Mutating a minibinder against a bacterial KTSC domain-containing protein

Target, the KTSC domain-containing protein: MERRGVSSRMIRSIGYDESISTLEIEFNTGAVWNYHDFPLTTWYEFDGAESHGKFFHSFIKKNYRESQVG

Starting binder: MTRLERVLRAFAAAATYEEFMDYFSEYDVLADDAEERGRGEEYERLFLEYVGGSRFYLKYRPNFERAARRRARAAGLSPAAARRLARRAR

Predicted complex (target, then binder):
């Protein structure tokens, strides 16, 4: 999955695959996680968030089925 | 005392990677709010005081120093300021 870099203390890069409705986050530790059944509209909000770390904490963390892929 | 101190103590004492990342996420929110209020340096100093010698932070310190440099460059900081921000992580 293609990702773009972001400026965050915690998050290194983010990406989305619409065909499988999956968000992917690479953390600054090097870990990579997928978030499943992630709505496209929520992706647009996350991608455009003023703070990606704040958005993740408030709206993504523990709200979606997740799996570690890296 | 404050939510910040409670979070930083828990962050420093994290026993598992999951605990470490959970408290990091909470700290990240507090630090963003502090930067909006002009208190970013104060929070970073306290962060280093509590967390800078902790097990998980030291394990990933090169990663976090690199992330800090990226953030400083994105904010348009001078090279000296960028180095100072990055060095806070030890």
């Amino acid at each position: 999955m293609e990702r773009r870099g972001v400026s965050s203390r915690m998050i290194r890069s983010i990406g989305y695959d619409e065909s499988i409705s999956t968000l992917e986050i690479e953390f600054n530790t090097g870990a990579v996680w997928n978030y499943h059944d992630f709505p496209l509209t929520t992706w647009y909000e996350f991608d455009g968030a003023e703070s990606h770390g704040k958005f993740f904490h408030s709206f993504i963390k523990k709200n979606y089925r997740e799996s570690q892929v890296g | 005392m404050t939510r910040l101190e409670r979070v930083l103590r828990a962050f420093a004492a994290a026993a598992t990677y999951e605990e470490f990342m959970d408290y990091f996420s909470e700290y990240d929110v507090l630090a963003d709010d502090a930067e909006e209020r002009g208190r970013g340096e104060e929070y970073e100093r306290l962060f280093l005081e509590y967390v800078g010698g902790s097990r998980f932070y030291l394990k990933y310190r090169p990663n976090f120093e690199r992330a800090a440099r990226r953030r400083a460059r994105a904010a348009g900081l001078s090279p000296a300021a960028a180095r100072r921000l990055a060095r806070r992580a030890r």

Every structure and binding effect described here was computed, and none was measured.

1. With alanine 12 to glycine and arginine 83 to alanine, the binder was expected to bind more tightly than the starting design, and it became the reference for the next trial. Neither position, in helices 1 and 5, touched the target steadily before or after. Elsewhere, binder Asp28 and Gly40 gained hydrogen bonds to target Arg9, while other contacts disappeared, including binder Asp32's salt bridge to that arginine. Any benefit was presumably indirect.

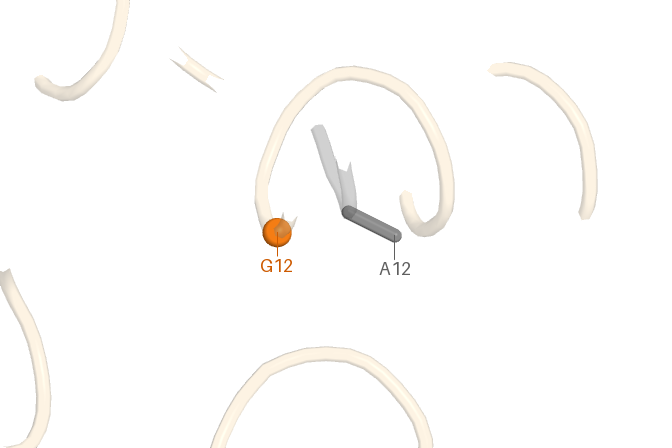
Alanine 12 to glycine, with the old side chain gray and the new orange; target residues, blue in the close-ups, are too distant to appear here. The close-ups each come from a single predicted structure, whose polar contacts are dashed; the text goes by what most predictions agree on, which may be fewer bonds.

2. Next came glutamate 18 to arginine, leucine 85 to valine and alanine 89 to leucine. Predicted verdict: a large gain, and a new reference. Binder Glu18, in helix 2, had no steady partner, whereas Arg18 formed a salt bridge with Glu66 on a target strand. The helix 5 positions, 85 and 89, stayed off the interface. Pairing opposite charges was a plausible reason, but Arg18 was never tested alone, and other contacts shifted too, with binder Asp28 gaining a salt bridge to target Arg9.

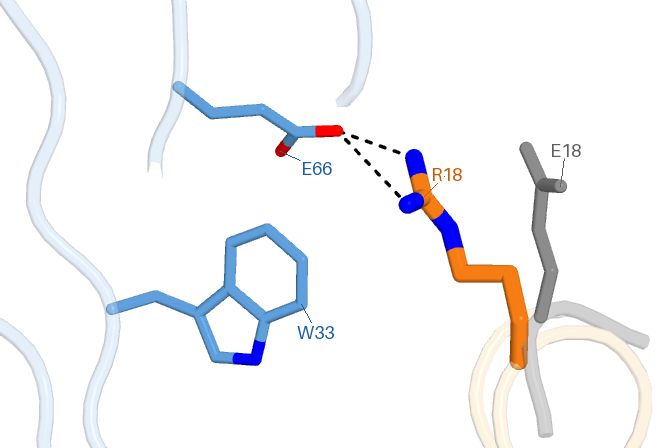
Glutamate 18 to arginine, with target Trp33 and Glu66.

3. Glutamate 26 to leucine plus arginine 71 to aspartate was predicted to be strongly unfavorable for binding, so the reference stayed. In helix 2, Leu26 rested against target His57 as the glutamate had. In helix 4, Arg71 had lain along the target loop of Ser7, Ser8 and Arg9, but the shorter Asp71 reached only Ser7, with a hydrogen bond. Reach may have mattered more than relieving the repulsion between the arginines.

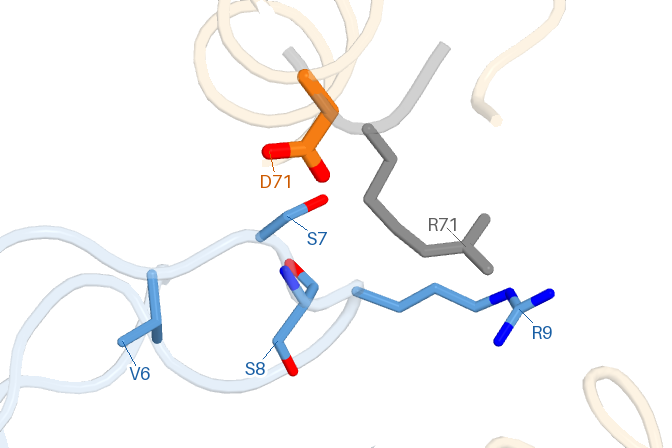
Arginine 71 to aspartate, with target Val6, Ser7, Ser8 and Arg9.

4. Judged against the reference, the variant with phenylalanine 11 to methionine and aspartate 33 to glutamate had a firmer predicted hold, and both mutations were carried forward. Binder position 11 made no steady target contact either way. Asp33's salt bridge with target Lys54 dwindled to a glancing touch from Glu33, and binder Phe64 came away from target Asn28. The contacts did not explain the gain.

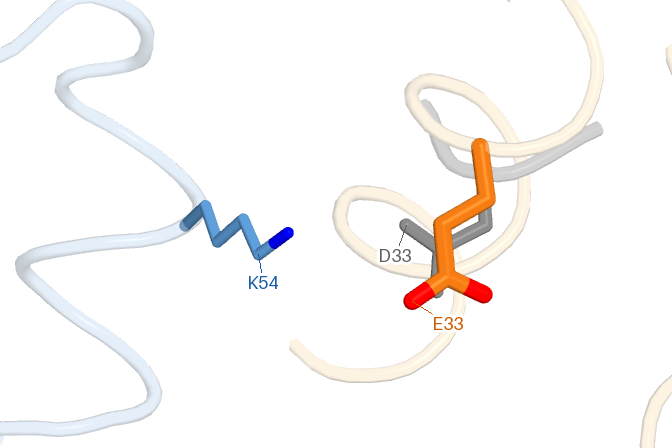
Aspartate 33 to glutamate, with target Lys54.

5. The binder received glutamate 35 to arginine and arginine 71 to histidine. The computed outcome was a steep decline. Binder Glu35 had formed a salt bridge with target Arg9, while Arg35, now positive itself, found no partner. His71 only grazed target Ser7 and Ser8. Both mutations withdrew contacts from the same loop, and either could have been responsible.

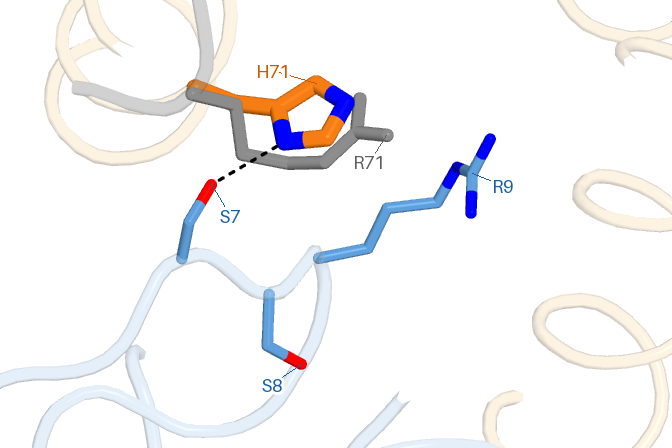
Arginine 71 to histidine, with target Ser7, Ser8 and Arg9.

6. With serine 25 to asparagine and arginine 70 to histidine, the binder was expected to bind far less tightly, and it could not be placed reliably on the target. Binder Ser25 had nestled among target Met10, Phe56 and His57, hydrogen bonding to His57 and Lys61. A larger side chain may not have fitted there, though binder Arg70's hydrogen bond to target Asn28 was also at stake.

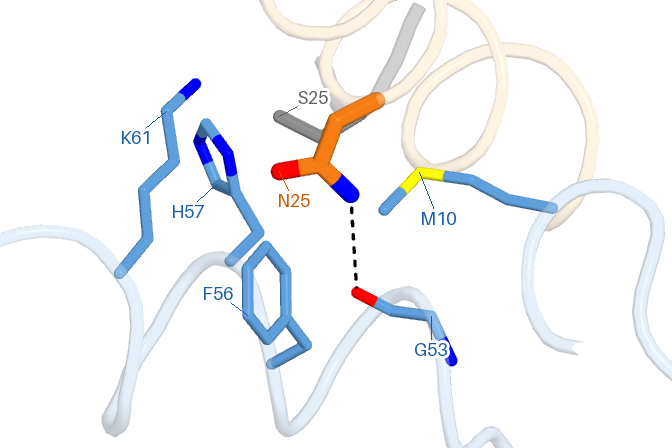
Serine 25 to asparagine, with target Met10, Phe56, His57 and Lys61.

7. This trial combined glutamate 44 to aspartate, glutamate 49 to arginine and arginine 69 to tyrosine. Predicted verdict: a loss. These positions in binder helices 3 and 4 had no lasting target contact in either version, so the interface offered no explanation. Aspartate generally suits helices less well than glutamate, which might have contributed.

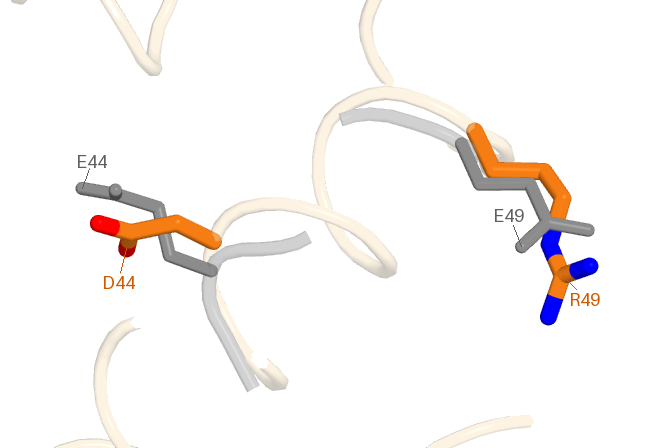
Glutamate 44 to aspartate and glutamate 49 to arginine, with no target residue near enough to draw.

8. Methionine 21 to glutamine, tyrosine 27 to arginine and aspartate 32 to glutamate were together modelled as highly unfavorable. No dependable complex emerged. In the reference, binder Met21 lay against target Phe27 and Thr29, and binder Tyr27 brushed target Arg9. Binder Asp32, salt-bridged to Arg9 again by this stage, also hydrogen bonded to target Ser51. A polar group on a greasy patch, a positive charge near Arg9 and an overlong acid were all possible causes.

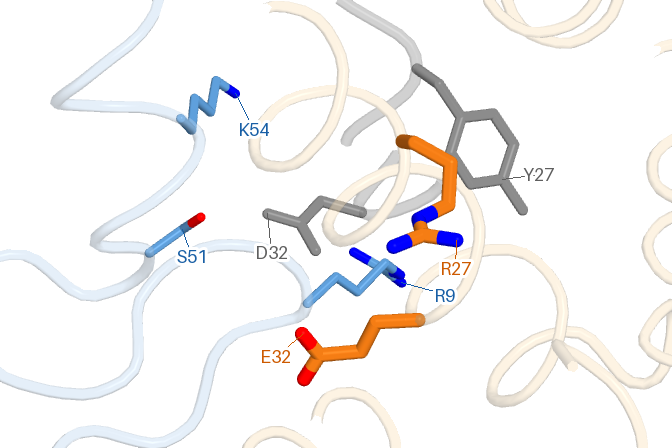
Aspartate 32 to glutamate and tyrosine 27 to arginine, overlaid on the reference pose, with target Arg9, Ser51 and Lys54.

9. Compared with the reference, the variant with glutamate 26 to aspartate and tyrosine 60 to glutamine had a much looser predicted hold. Asp26 did gain a hydrogen bond to target His57 and a salt bridge to target Lys61, and Gln60 kept the tyrosine's contact with target Thr29. However, binder Ser25 lost both its packing and its hydrogen bond with His57. The new polar contacts may have come at the expense of a neighbor's more useful ones.

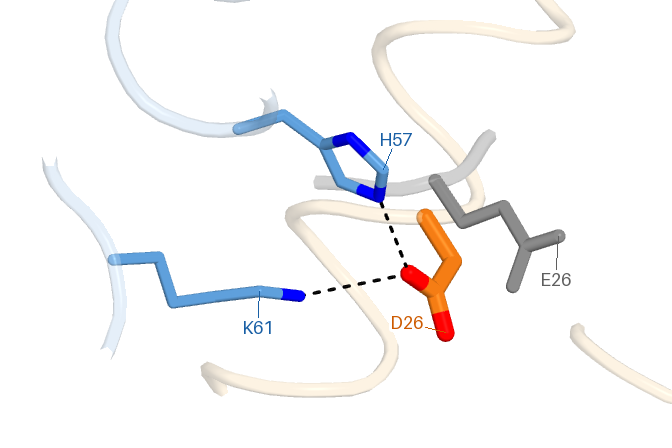
Glutamate 26 to aspartate, with target His57 and Lys61.

10. The mutations here were serine 25 to histidine, phenylalanine 64 to isoleucine and arginine 71 to leucine. Predicted binding fell sharply, and the binder's placement became uncertain. As with asparagine, histidine may have overfilled the space around binder position 25. Still, Phe64 had touched target Thr29 and Arg71 had lined the target's Arg9 loop, so the blame could not be assigned.

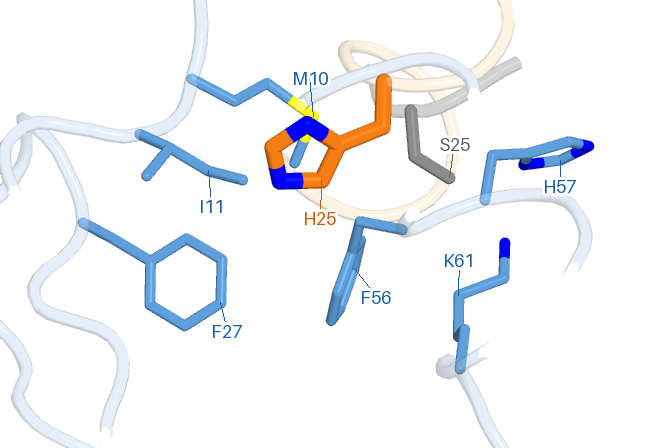
Serine 25 to histidine, overlaid on the reference pose, with target Met10, Phe27, Phe56, His57 and Lys61.

11. With aspartate 28 to glutamate, asparagine 63 to histidine and arginine 70 to lysine, the binder was expected to bind much more weakly. It had no trustworthy bound structure. Binder Asp28 had held target Arg9 through a salt bridge and a backbone hydrogen bond while touching target Met10. Binder Asn63 and Arg70 had both hydrogen bonded to target Asn28. Such bonds depend on distance and angle, which even these conservative swaps could have upset.

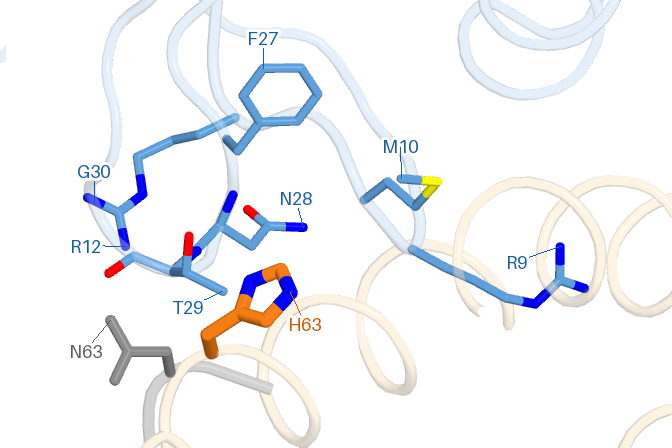
Asparagine 63 to histidine, overlaid on the reference pose, with target Arg12, Phe27, Asn28 and Thr29.

12. Aspartate 32 to alanine, glutamate 33 to serine and arginine 70 to lysine were evaluated together. Predicted verdict: a large loss, with no well-defined complex. Alanine could not reproduce binder Asp32's bonds to target Arg9 and Ser51, and serine removed a negative charge near target Lys54. Stripping acids from this basic patch was a likely cause, but Lys70, shared with the previous trial, was also a suspect.

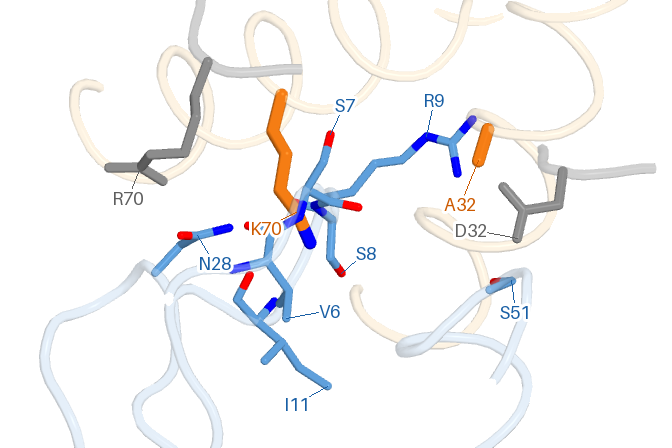
Arginine 70 to lysine and aspartate 32 to alanine, overlaid on the reference pose, with target Ser7, Ser8, Arg9, Asn28 and Ser51.

13. Methionine 21 to valine with alanine 67 to histidine came out as very unfavorable in the prediction, leaving the binding geometry unresolved. Valine is hydrophobic but perhaps too short to reach target Phe27 and Thr29. Together with the glutamine result, this suggested that position 21 needed both length and nonpolar character. Alternatively, His67 may have crowded target Asn28, where the small alanine had sat.

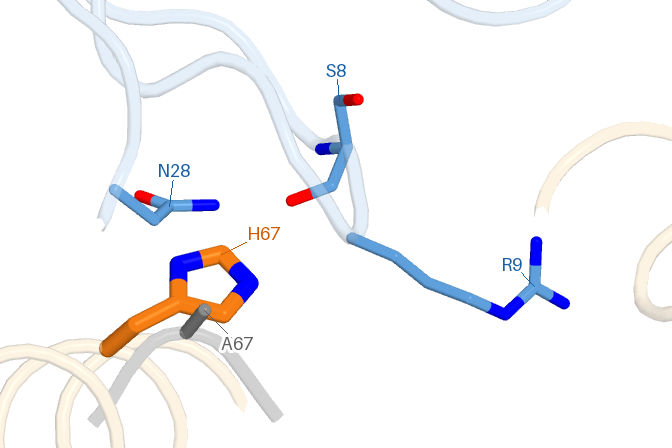
Alanine 67 to histidine, with target Ser8, Arg9 and Asn28.

14. Set against the reference, the variant with leucine 4 to valine, lysine 59 to glycine and alanine 80 to glutamate had a far looser modelled grip. None of these positions contacted the target steadily, yet binder Met21 slipped off target Thr29 and binder Asp28 off target Met10. Glycine and valine favor helices less than the residues they replaced, so a disturbed scaffold was one possibility.

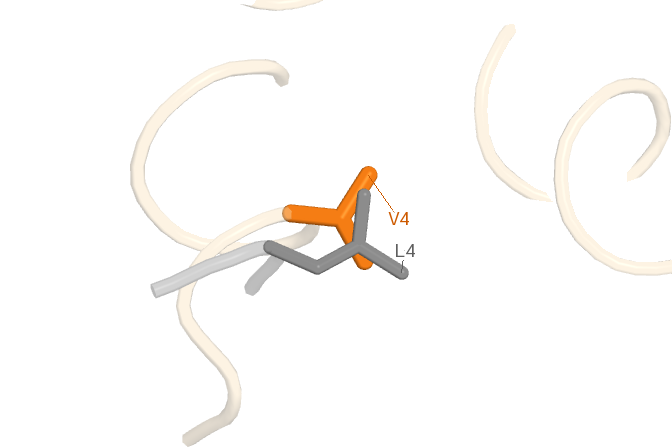
Leucine 4 to valine, with no target residue near enough to draw.

15. The binder took tyrosine 17 to glutamine and phenylalanine 24 to tyrosine. The predicted outcome was a decline. Gln17 preserved the hydrogen bond to target Thr29 but lost the ring's packing there, while Tyr24 met target Arg9 and Met10 as before. Binder Asn63 and Phe64 also left Thr29, so thinner coverage of that threonine may have been the cost.

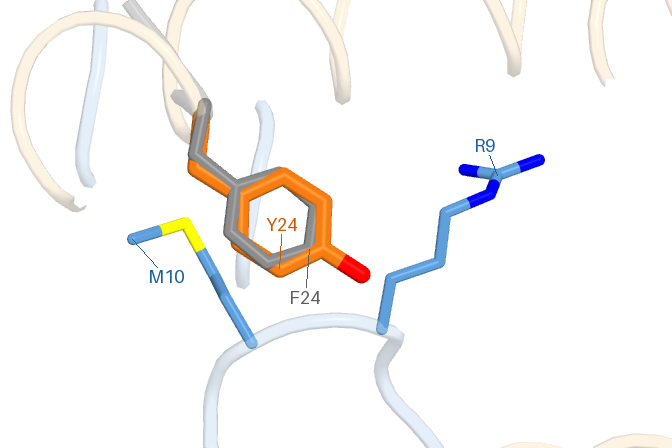
Phenylalanine 24 to tyrosine, with target Arg9 and Met10.

16. With alanine 67 to methionine and arginine 71 to lysine, the binder was expected to bind far less tightly. Met67 leaned on target Arg9 instead of Asn28, and Lys71 kept none of the arginine's loop contacts. Since lysine retained the charge, those contacts seemed to depend on arginine's reach and broad, flat guanidinium group.

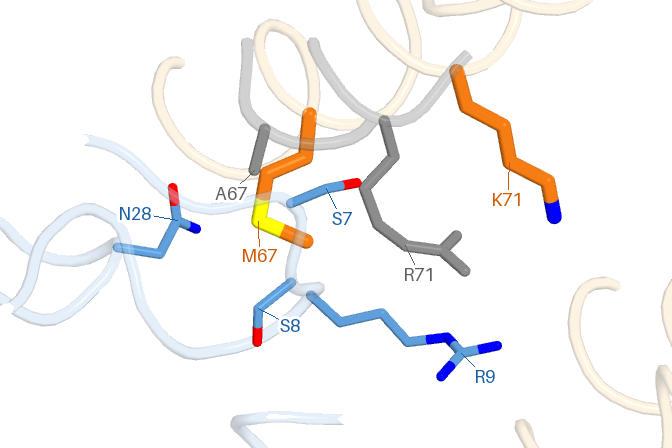
Arginine 71 to lysine and alanine 67 to methionine, with target Ser7, Ser8, Arg9 and Asn28.

17. Asparagine 63 to valine was paired with alanine 67 to valine. Predicted verdict: a loss. Val63 still touched target Asn28 and Thr29, but its side chain could not hydrogen bond to the Asn28 backbone. Val67 added contact with target Arg9, while binder Ala31 lost its own, and binder Met21 and Phe64 left Thr29. The extra hydrophobic bulk apparently did not compensate.

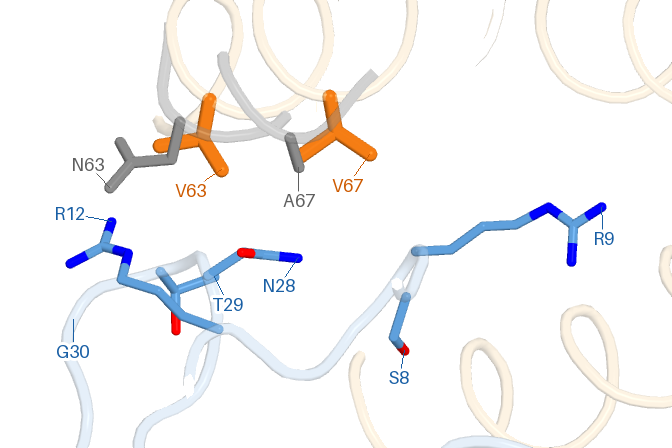
Asparagine 63 to valine and alanine 67 to valine, with target Arg9, Arg12, Asn28 and Thr29.

18. Alanine 31 to valine plus valine 85 to alanine was computed to be unfavorable. Val31 sat against target Arg9 like the alanine, and position 85 remained off the interface. Binder Asp28 lost its backbone hydrogen bond with Arg9, possibly because the branched valine nudged that arginine.

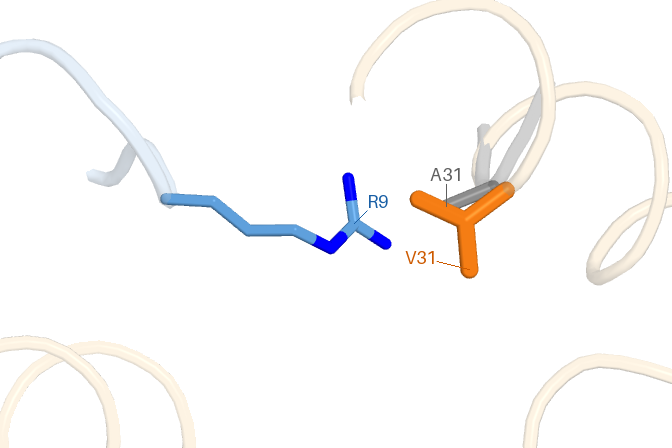
Alanine 31 to valine, with target Arg9.

19. Relative to the reference, the variant with aspartate 22 to isoleucine, glutamate 26 to arginine and phenylalanine 64 to tyrosine had a much looser predicted hold. It found no convincing position on the target. The original residues had contacted target Lys61, His57 and Thr29, respectively. Losing acids and adding a positive charge near Lys61 may have caused repulsion, though the added hydroxyl near Thr29 could also have interfered.

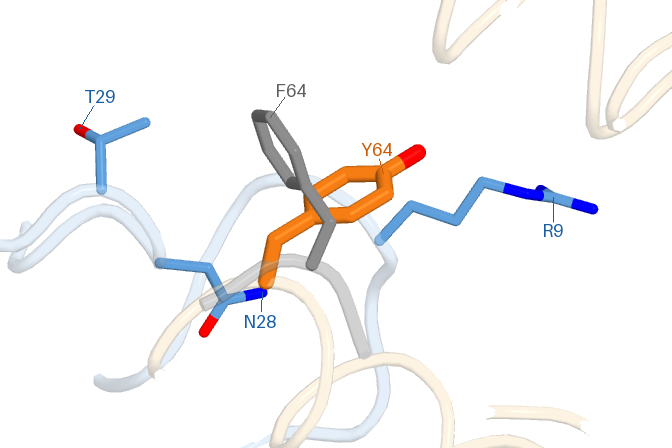
Phenylalanine 64 to tyrosine, with target Arg9, Asn28 and Thr29.

The best design came from trial 4 and was predicted to bind far better than the start. It carried Met11, Gly12, Arg18, Glu33, Ala83, Val85 and Leu89.

Final binder: MTRLERVLRAMGAAATYREFMDYFSEYDVLADEAEERGRGEEYERLFLEYVGGSRFYLKYRPNFERAARRRARAAGLSPAAAARVARRLR

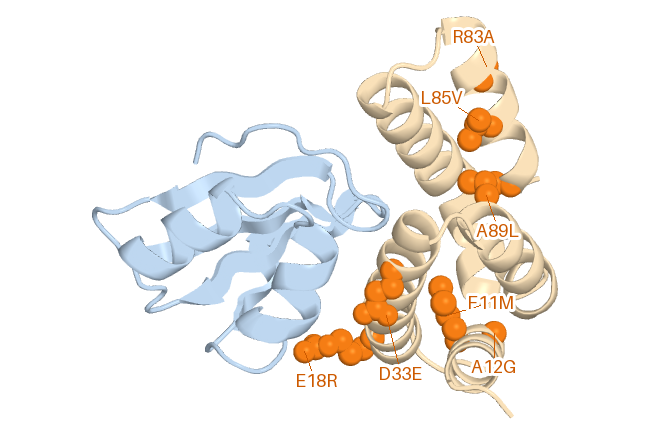
The final complex, with the target pale blue, the binder pale orange and the side chains that differ from the start as orange spheres.

The predictions favored an interface carried by binder helices 2 and 4, although every trial bundled mutations, so preferences at single positions remained inferences. Around target Arg9, they favored the binder acids Asp28, Asp32 and Glu35, with an aromatic Phe24 and a small Ala31 alongside and Arg71 stretched along the loop. Against the target helix bearing His57, they favored a small, hydrogen-bonding Ser25 beside Glu26. Over target Phe27, Asn28 and Thr29, they favored a long nonpolar Met21, aromatic rings at binder positions 17, 60 and 64, hydrogen bonds from Asn63 and Arg70, and a small Ala67. A positive residue at binder position 18, facing target Glu66, accompanied the largest gain.

The changes to avoid, by the same predictions, were enlarging binder positions 25, 31 or 67, removing or lengthening the acids around target Arg9, and replacing binder Arg70 or Arg71 merely because a like charge lay nearby. Mutations away from the interface accompanied both gains and losses, so they could not be assumed harmless.